User: The target is a phage gp6-like head-tail connector protein from Gammaproteobacteria, and the binder is a nanobody.

Target sequence: MSDYITLDLAKSHLRVLHARDDSYIELLIKAALKAVRNYIDRDFAEVQLKWGVPSDVLPEDLIFAALLIIGDMYQNRAAQTDAALFINIACERLMGPYVKKGVK

Starting design: QLQLVESGGGLVQAGGSMRLSCAASGSVTDYIAGWHRQAPGKQRELVAAIDDDGTHYDDSVKGRFTISRDNTKNTVYLQMNSLKVEDTAVYYCARLVFSSRGYTRYWGQGTQVTVSS

Predicted complex (target, then binder):
């Protein structure tokens, strides 16, 4: 069983070459996948069944949405501002086809 | 709107111990809580995190620091043992609270921890 997004993939997306933030990026991967699941309001097992992908894979749209979320969280890690909700138009377009109807 | 208040910082000798607390103004159940620190001239770095699945620690504090929580008091703790001068920083608690719209990040105001030799 593989993680949907490896540390190496996330670091490649972020263009991070050092290891100093590895622990933080691992946390961000978990947070981003949770945000995707909450947005689409479906278990990933349901996505895998309905869209016909293997049980250890997600559609690339959802992977890319998670990577975009990781990027936003990583870029804003030093912000001293109050909390913000984050869903941008690119993420909405990528996740939209997977959203469960009649729930939210 | 969730508010986070840190307490427990201050001055301590190297080798000593200190416990930080982070009380939340309301009860939330779907979150990741964390402690970050920022030394002068450096970027804010994750120190420890906790959620329903377990704990996570930066390698520099593993074995010395322990994150824990008491959901009945809406409070997250950081027990810091065997403190080093390098641990000197402003410590911030944070929560990532999840919703159908994504997430909301809340920060505390920070508490200074100073480790003297």
């Amino acid at each position: 069983m593989s993680d949907y997004i490896t540390l190496d993939l996330a670091k490649s997306h972020l263009r991070v070459l050092h290891a100093r933030d590895d622990s933080y990026i691992e946390l961000l991967i978990k947070a981003a996948l949770k945000a995707v699941r909450n947005y689409i309001d479906r278990d990933f097992a349901e996505v895998q069944l309905k869209w016909g992908v293997p049980s250890d894979v997600l559609p690339e749209d959802l992977i890319f949405a998670a990577l975009l979320i990781i990027g936003d969280m990583y870029q804003n890690r030093a912000a001293q501002t109050d909390a913000a909700l984050f869903i941008n138009i690119a993420c909405e377009r990528l996740m939209g086809p997977y959203v469960k109807k009649g729930v939210k | 709107q969730l508010q986070l208040v840190e307490s427990g910082g201050g001055l301590v000798q190297a080798g000593g111990s200190m416990r930080l607390s982070c009380a939340a103004s309301g009860s939330v159940t779907d979150y990741i809580a964390g402690w970050h620190r920022q030394a002068p001239g450096k970027q804010r770095e994750l120190v420890a995190a906790i959620d329903d699945d377990g704990t996570h620690y930066d390698d520099s504090v593993k074995g010395r620091f322990t994150i824990s929580r008491d959901n009945t008091k809406n409070t997250v703790y950081l027990q810091m043992n065997s403190l080093k001068v390098e641990d000197t920083a402003v410590y911030y608690c944070a929560r990532l609270v999840f919703s159908s719209r994504g997430y909301t990040r809340y920060w505390g105001q920070g508490t200074q921890v100073t480790v003297s030799s």

How does this design sit on the target?

Reply: With each chain numbered sequentially, not by an antibody scheme, the binder's Asp30 in CDR1 forms a salt bridge with target Lys34, while Asp51 and Asp53 in CDR2 pair with target Lys30. Residues from the loops and framework cover the target's helical Tyr24, Leu27 and Ala31, and CDR3 also reaches its Met73 and a strand at Ala83 and Ala84. All structures and binding changes here come from computation, not measurement. Each variant is compared with the reference, the best design so far.

User: What does Y103T do? This CDR3 tyrosine rests against target Met73.

Reply: The variant is predicted to bind more weakly, so the starting design remains the reference. It cannot be placed reliably on the target, leaving its contacts unknown. Threonine may be too small to stand in for the ring.

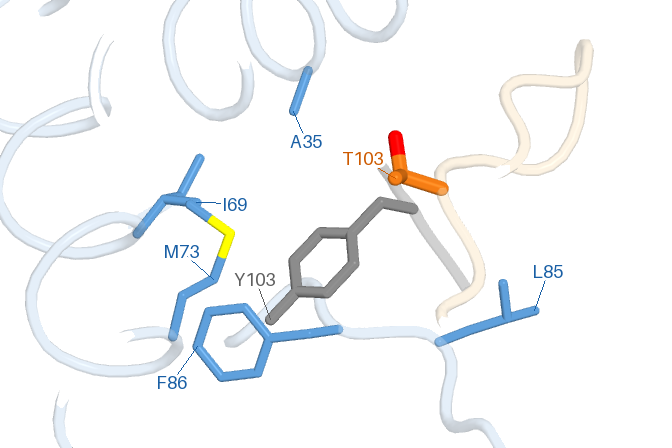
Y103T overlaid on the earlier design's pose, with the old side chain gray, the new one orange, and target residues including Ile69, Met73 and Leu85 blue. Each close-up shows one of several predicted models, with close polar atoms joined by dashes; the text follows the consensus of the predictions, so the two can differ.

User: And D51F, replacing a CDR2 aspartate that pairs with target Lys30?

Reply: It is predicted to bind far more tightly and becomes the reference. Phe51 lies against target Leu27, Lys30 and Ala31. Nearby contacts shift, with binder Leu46 and Ala49 leaving target Leu27. This helical patch, including the lysine's hydrocarbon stem, probably gains more from a large nonpolar cover than from the salt bridge.

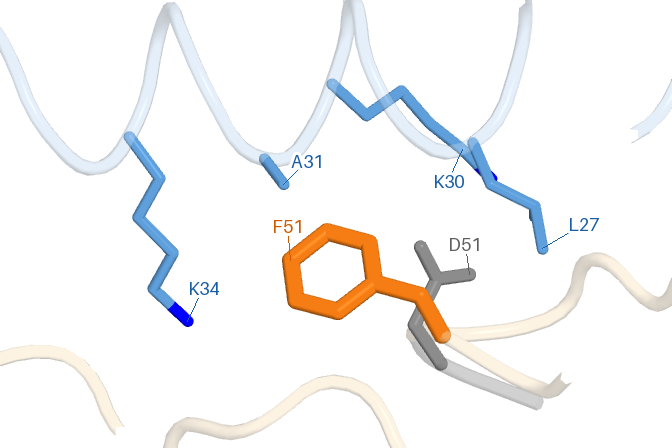
D51F, with the old binder overlaid on the new pose, beside target Leu27, Lys30, Ala31 and Lys34.

User: Gly54 in CDR2 only grazes target Leu27 and Lys30. What about G54S?

Reply: This replacement is expected to help, and it is carried forward. Ser54 sits against target Leu27 and hydrogen-bonds to Lys30, while binder Arg105 gains a backbone hydrogen bond with target Ala83. A small polar side chain seems to supply contacts that glycine cannot.

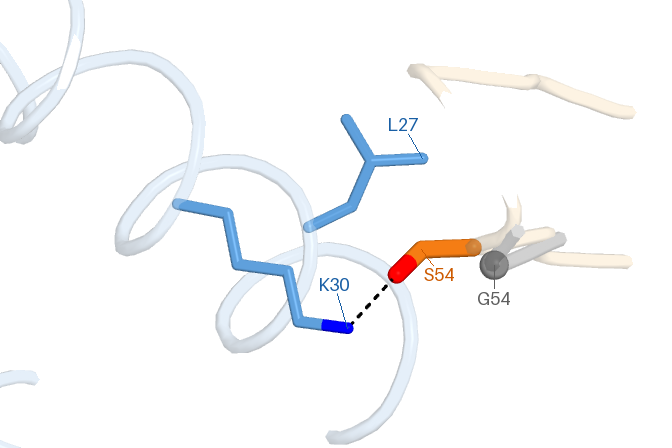
G54S beside target Leu27 and Lys30.

User: How does Y103V fare? In the reference, binder Tyr103 touches target Asp72, Met73 and Leu85, hydrogen-bonds to Asp72, and pairs backbones with Leu85.

Reply: Valine is predicted to impair binding, so tyrosine stays. Val103 touches target Leu85 and Ile87 but loses both hydrogen bonds and the packing on Asp72 and Met73. Like threonine, it is short and branched, and probably cannot span from the target's strand to its helix.

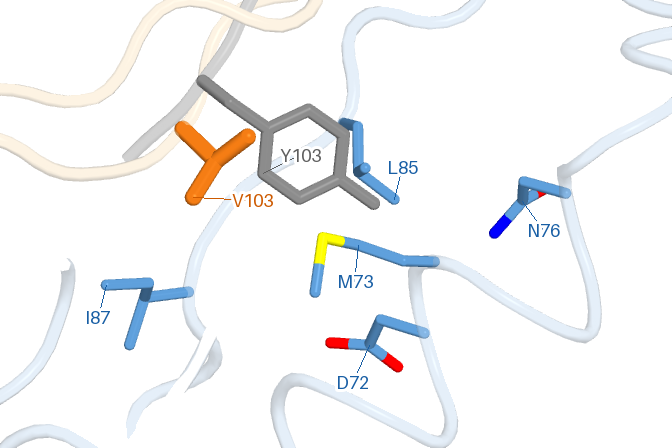
Y103V among target Asp72, Met73, Asn76, Leu85 and Ile87.

User: What about T55H in CDR2, where threonine just brushes target Ser23 and Leu27?

Reply: Predicted binding is essentially unchanged, and the reference keeps threonine. His55 is equally peripheral to those residues, which suggests that this side chain contributes little.

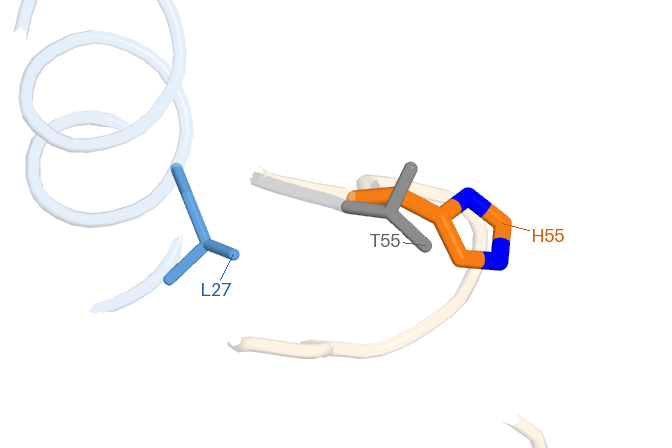
T55H near target Leu27.

User: Arg105 in CDR3 lies against target Ala79, hydrogen-bonds to the Thr81 backbone and pairs backbones with Ala83. What happens with R105H?

Reply: It is expected to hurt and is not kept. His105 makes only glancing contact with the target around Asn76 and Thr81 to Ala83. Losing the hydrogen bonds, including the backbone pairing, may loosen this end of CDR3.

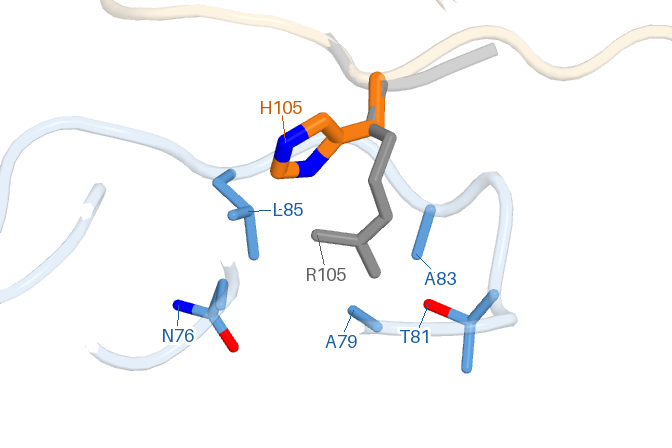
R105H with target Asn76, Ala79, Thr81, Ala83 and Leu85.

User: And R101N? This CDR3 arginine pairs its backbone with that of target Ile87.

Reply: No real change in binding is predicted, so arginine remains. Asn101 preserves the pairing and adds contact with target Phe86. A bond made by the main chain can plausibly survive with either side chain.

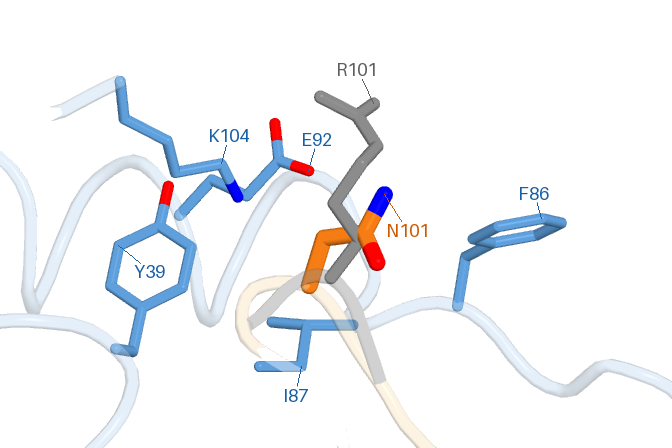
R101N with target residues including Tyr39, Phe86 and Ile87.

User: Phe98 in CDR3 touches target Ala31, Ala35 and Met73. What does F98I do?

Reply: Isoleucine is predicted to boost binding, and this variant becomes the reference. Ile98 holds on to both alanines but gives up Met73, and binder Arg105 gains a hydrogen bond to the backbone of target Asn76. A smaller aliphatic group may fit this helix face more comfortably than a ring, though the contacts alone do not settle the reason.

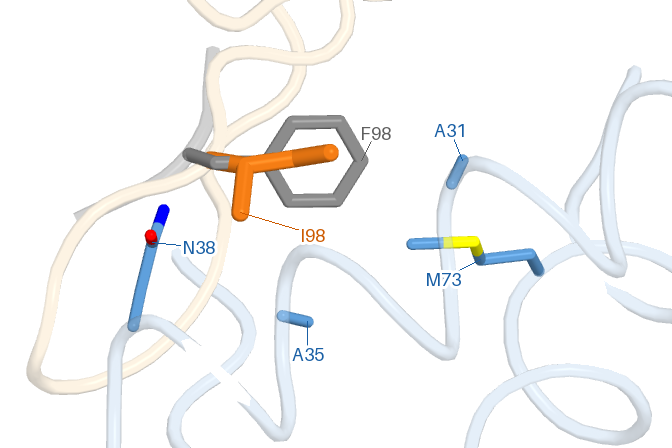
F98I beside target Ala31, Ala35, Asn38 and Met73.

User: What about L96I, at the CDR3 leucine resting on target Met73?

Reply: The variant is predicted to bind about as well, and leucine stays. Ile96 nearly loses touch with target Met73, but binder Ile32 picks up that contact, perhaps compensating.

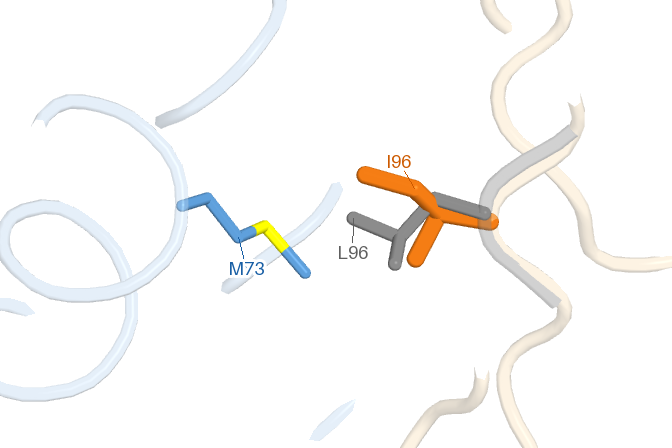
L96I next to target Met73.

User: Asp30 in CDR1 packs and forms a salt bridge with target Lys34, and hydrogen-bonds to Asn38. How does D30N fare?

Reply: It is predicted to diminish binding, so aspartate is retained. Asn30 still touches target Lys34, but the salt bridge and hydrogen bond disappear. Binder Asp52 now pairs with that lysine, apparently without making up the loss. The two side chains are so alike in shape that the missing charge is the likely cause.

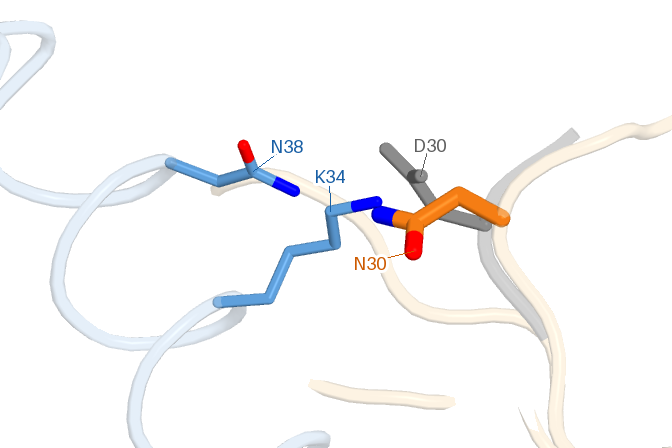
D30N with target Lys34 and Asn38.

User: His56 in CDR2 sits against target Ser23 and Tyr24, hydrogen-bonding to the serine and to the tyrosine's backbone. What does H56Y do?

Reply: Predicted binding stays about level, and the reference keeps histidine. Tyr56 lies against target Tyr24 without either hydrogen bond. Binder Ala49 also leaves Tyr24, and binder Asp53 loses its salt bridge with target Lys30. Packing by the larger ring may offset these losses, but the contacts do not establish that.

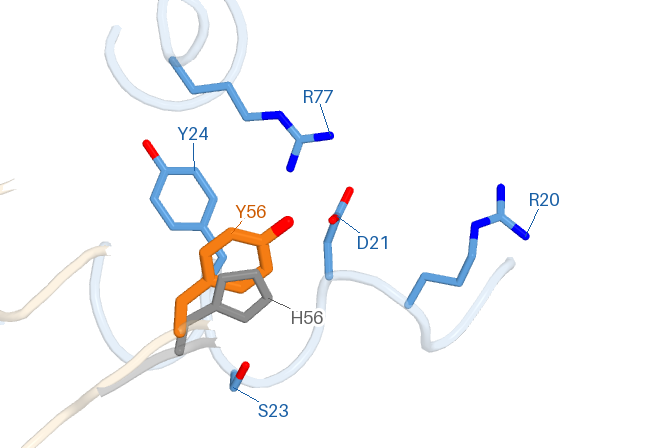
H56Y among target Arg20, Asp21, Ser23, Tyr24 and Arg77.

User: And H56V, replacing the same histidine on target Ser23 and Tyr24?

Reply: This variant is predicted to bind far more weakly and is set aside. Val56 touches target Ser23, Tyr24 and Leu27 but makes neither hydrogen bond. Binder Asp53 again loses its salt bridge, and binder Ser54 comes off target Leu27. Since tyrosine gives up the same polar bonds at little cost, the likelier problem is the exchange of a flat ring for a short, branched group.

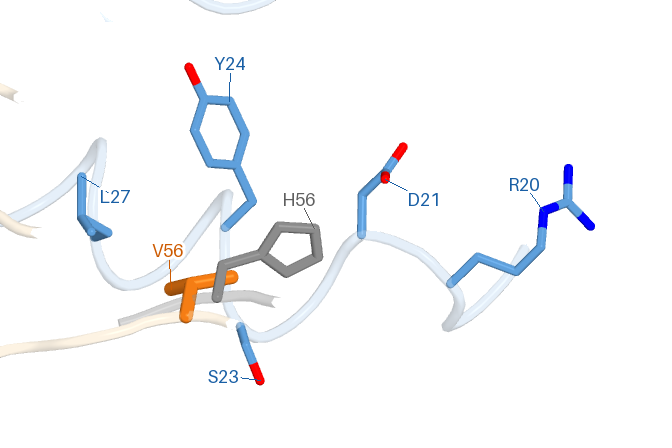
H56V among target Arg20, Asp21, Ser23, Tyr24 and Leu27.

User: Thr104 in CDR3 contacts target Ala84. What happens with T104Y?

Reply: The replacement is expected to make little difference and is not adopted. Tyr104 touches the same alanine, so its extra bulk seems to find nothing more to grip.

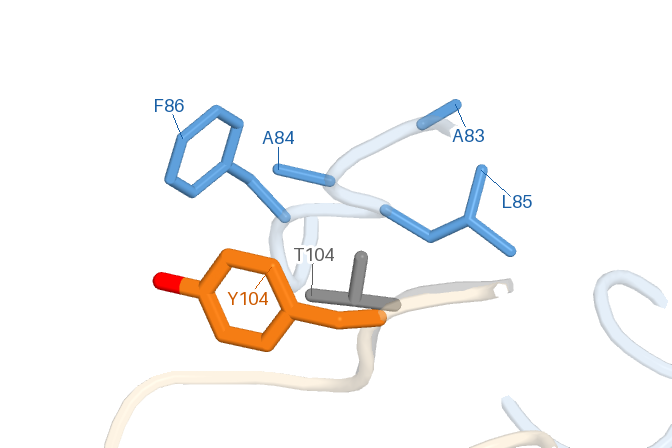
T104Y along target Ala83, Ala84, Leu85 and Phe86.

User: What about G102A? This CDR3 glycine skims target Leu85 and Ile87.

Reply: Binding is predicted to be much the same, so glycine stays. Ala102 meets target Phe86, and binder Arg101 reaches target Tyr39. There appears to be room for a methyl group, although the added contacts bring no clear benefit.

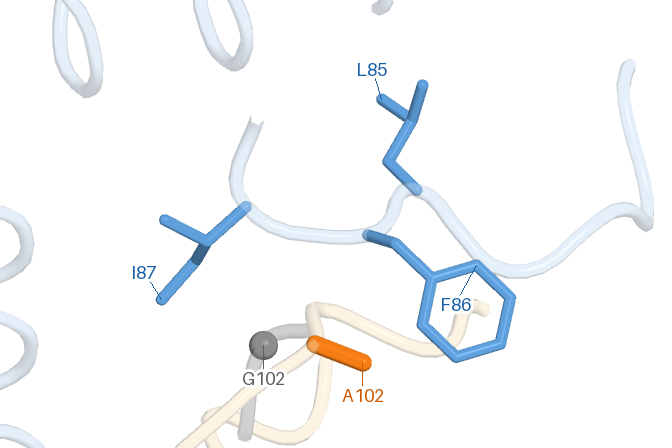
G102A beside target Leu85, Phe86 and Ile87.

User: Binder Ile98 rests on target Ala31 and Ala35. How does I98L compare?

Reply: The two are predicted to bind similarly, and isoleucine remains. Leu98 touches target Ala31 and Lys34, while binder Thr104 loses contact with target Ala84. This fits the idea that a medium-sized aliphatic group suits the site, whichever way it branches.

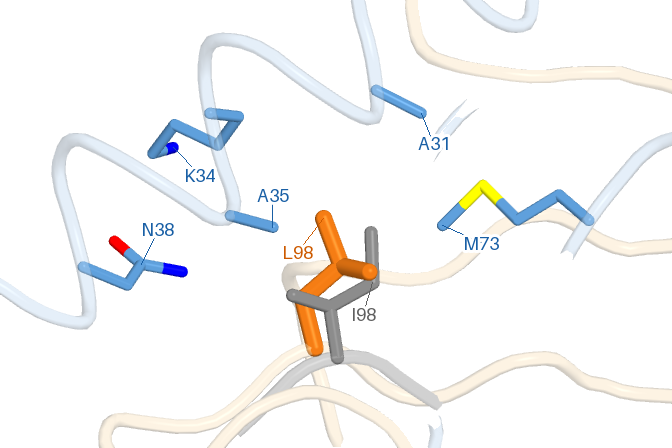
I98L with target residues including Ala31, Lys34 and Ala35.

User: Binder Arg105 now lies against target Asn76, hydrogen-bonds to its backbone and pairs backbones with Ala83. What does R105N do?

Reply: Its predicted effect is roughly neutral, so arginine is kept. Asn105 loses the contacts with target Asn76 but retains the pairing with Ala83. Histidine, tried on an earlier reference, loses that pairing and is expected to hurt, which suggests that the backbone bond matters more than arginine's charge or reach.

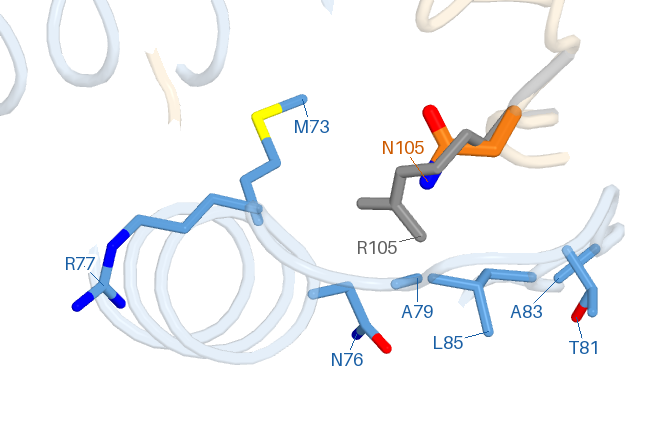
R105N with target residues including Asn76, Ala79, Thr81 and Ala83.

User: Which design comes out best overall?

Reply: The one carrying D51F, G54S and F98I. It is predicted to bind far more tightly than the starting design, and its interface is modelled with confidence.

Final design: QLQLVESGGGLVQAGGSMRLSCAASGSVTDYIAGWHRQAPGKQRELVAAIFDDSTHYDDSVKGRFTISRDNTKNTVYLQMNSLKVEDTAVYYCARLVISSRGYTRYWGQGTQVTVSS

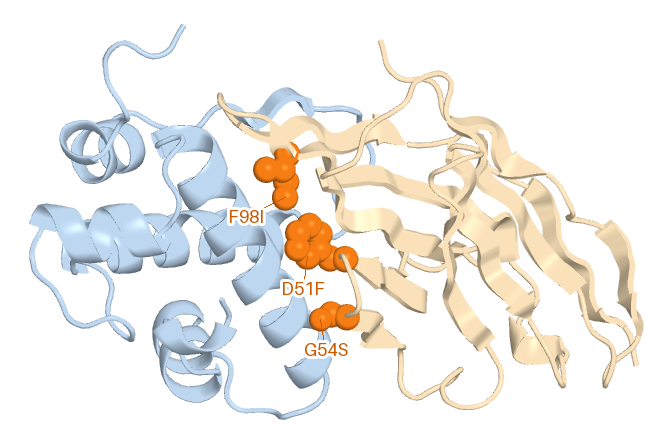
The whole final complex, with the target pale blue, the binder pale orange, and the side chains from D51F, G54S and F98I as orange spheres.

User: What does this target want from a binder?

Reply: The predictions favor nonpolar cover along the target helix from Leu27 to Ala35: phenylalanine at binder position 51, which gives the largest predicted gain, and isoleucine or leucine at 98. Around that patch they favor polar partners, with serine at 54 bonding to target Lys30 and a negatively charged aspartate at 30 meeting target Lys34 and Asn38.

They also favor a ring, histidine or tyrosine, at binder position 56 against target Tyr24, and tyrosine at 103 spanning target Asp72, Met73 and Leu85. CDR3 appears to do best when its backbone stays paired with the target strand at Ala83 and Leu85, which arginine or asparagine at 105 allows on the Ala83 side. Binder positions 55, 96, 101, 102 and 104 each tolerate the one replacement tried, without clear gain.

The changes to avoid in the binder, according to the predictions, are short, branched residues at 56 or 103, removing the charge at 30, and histidine at 105.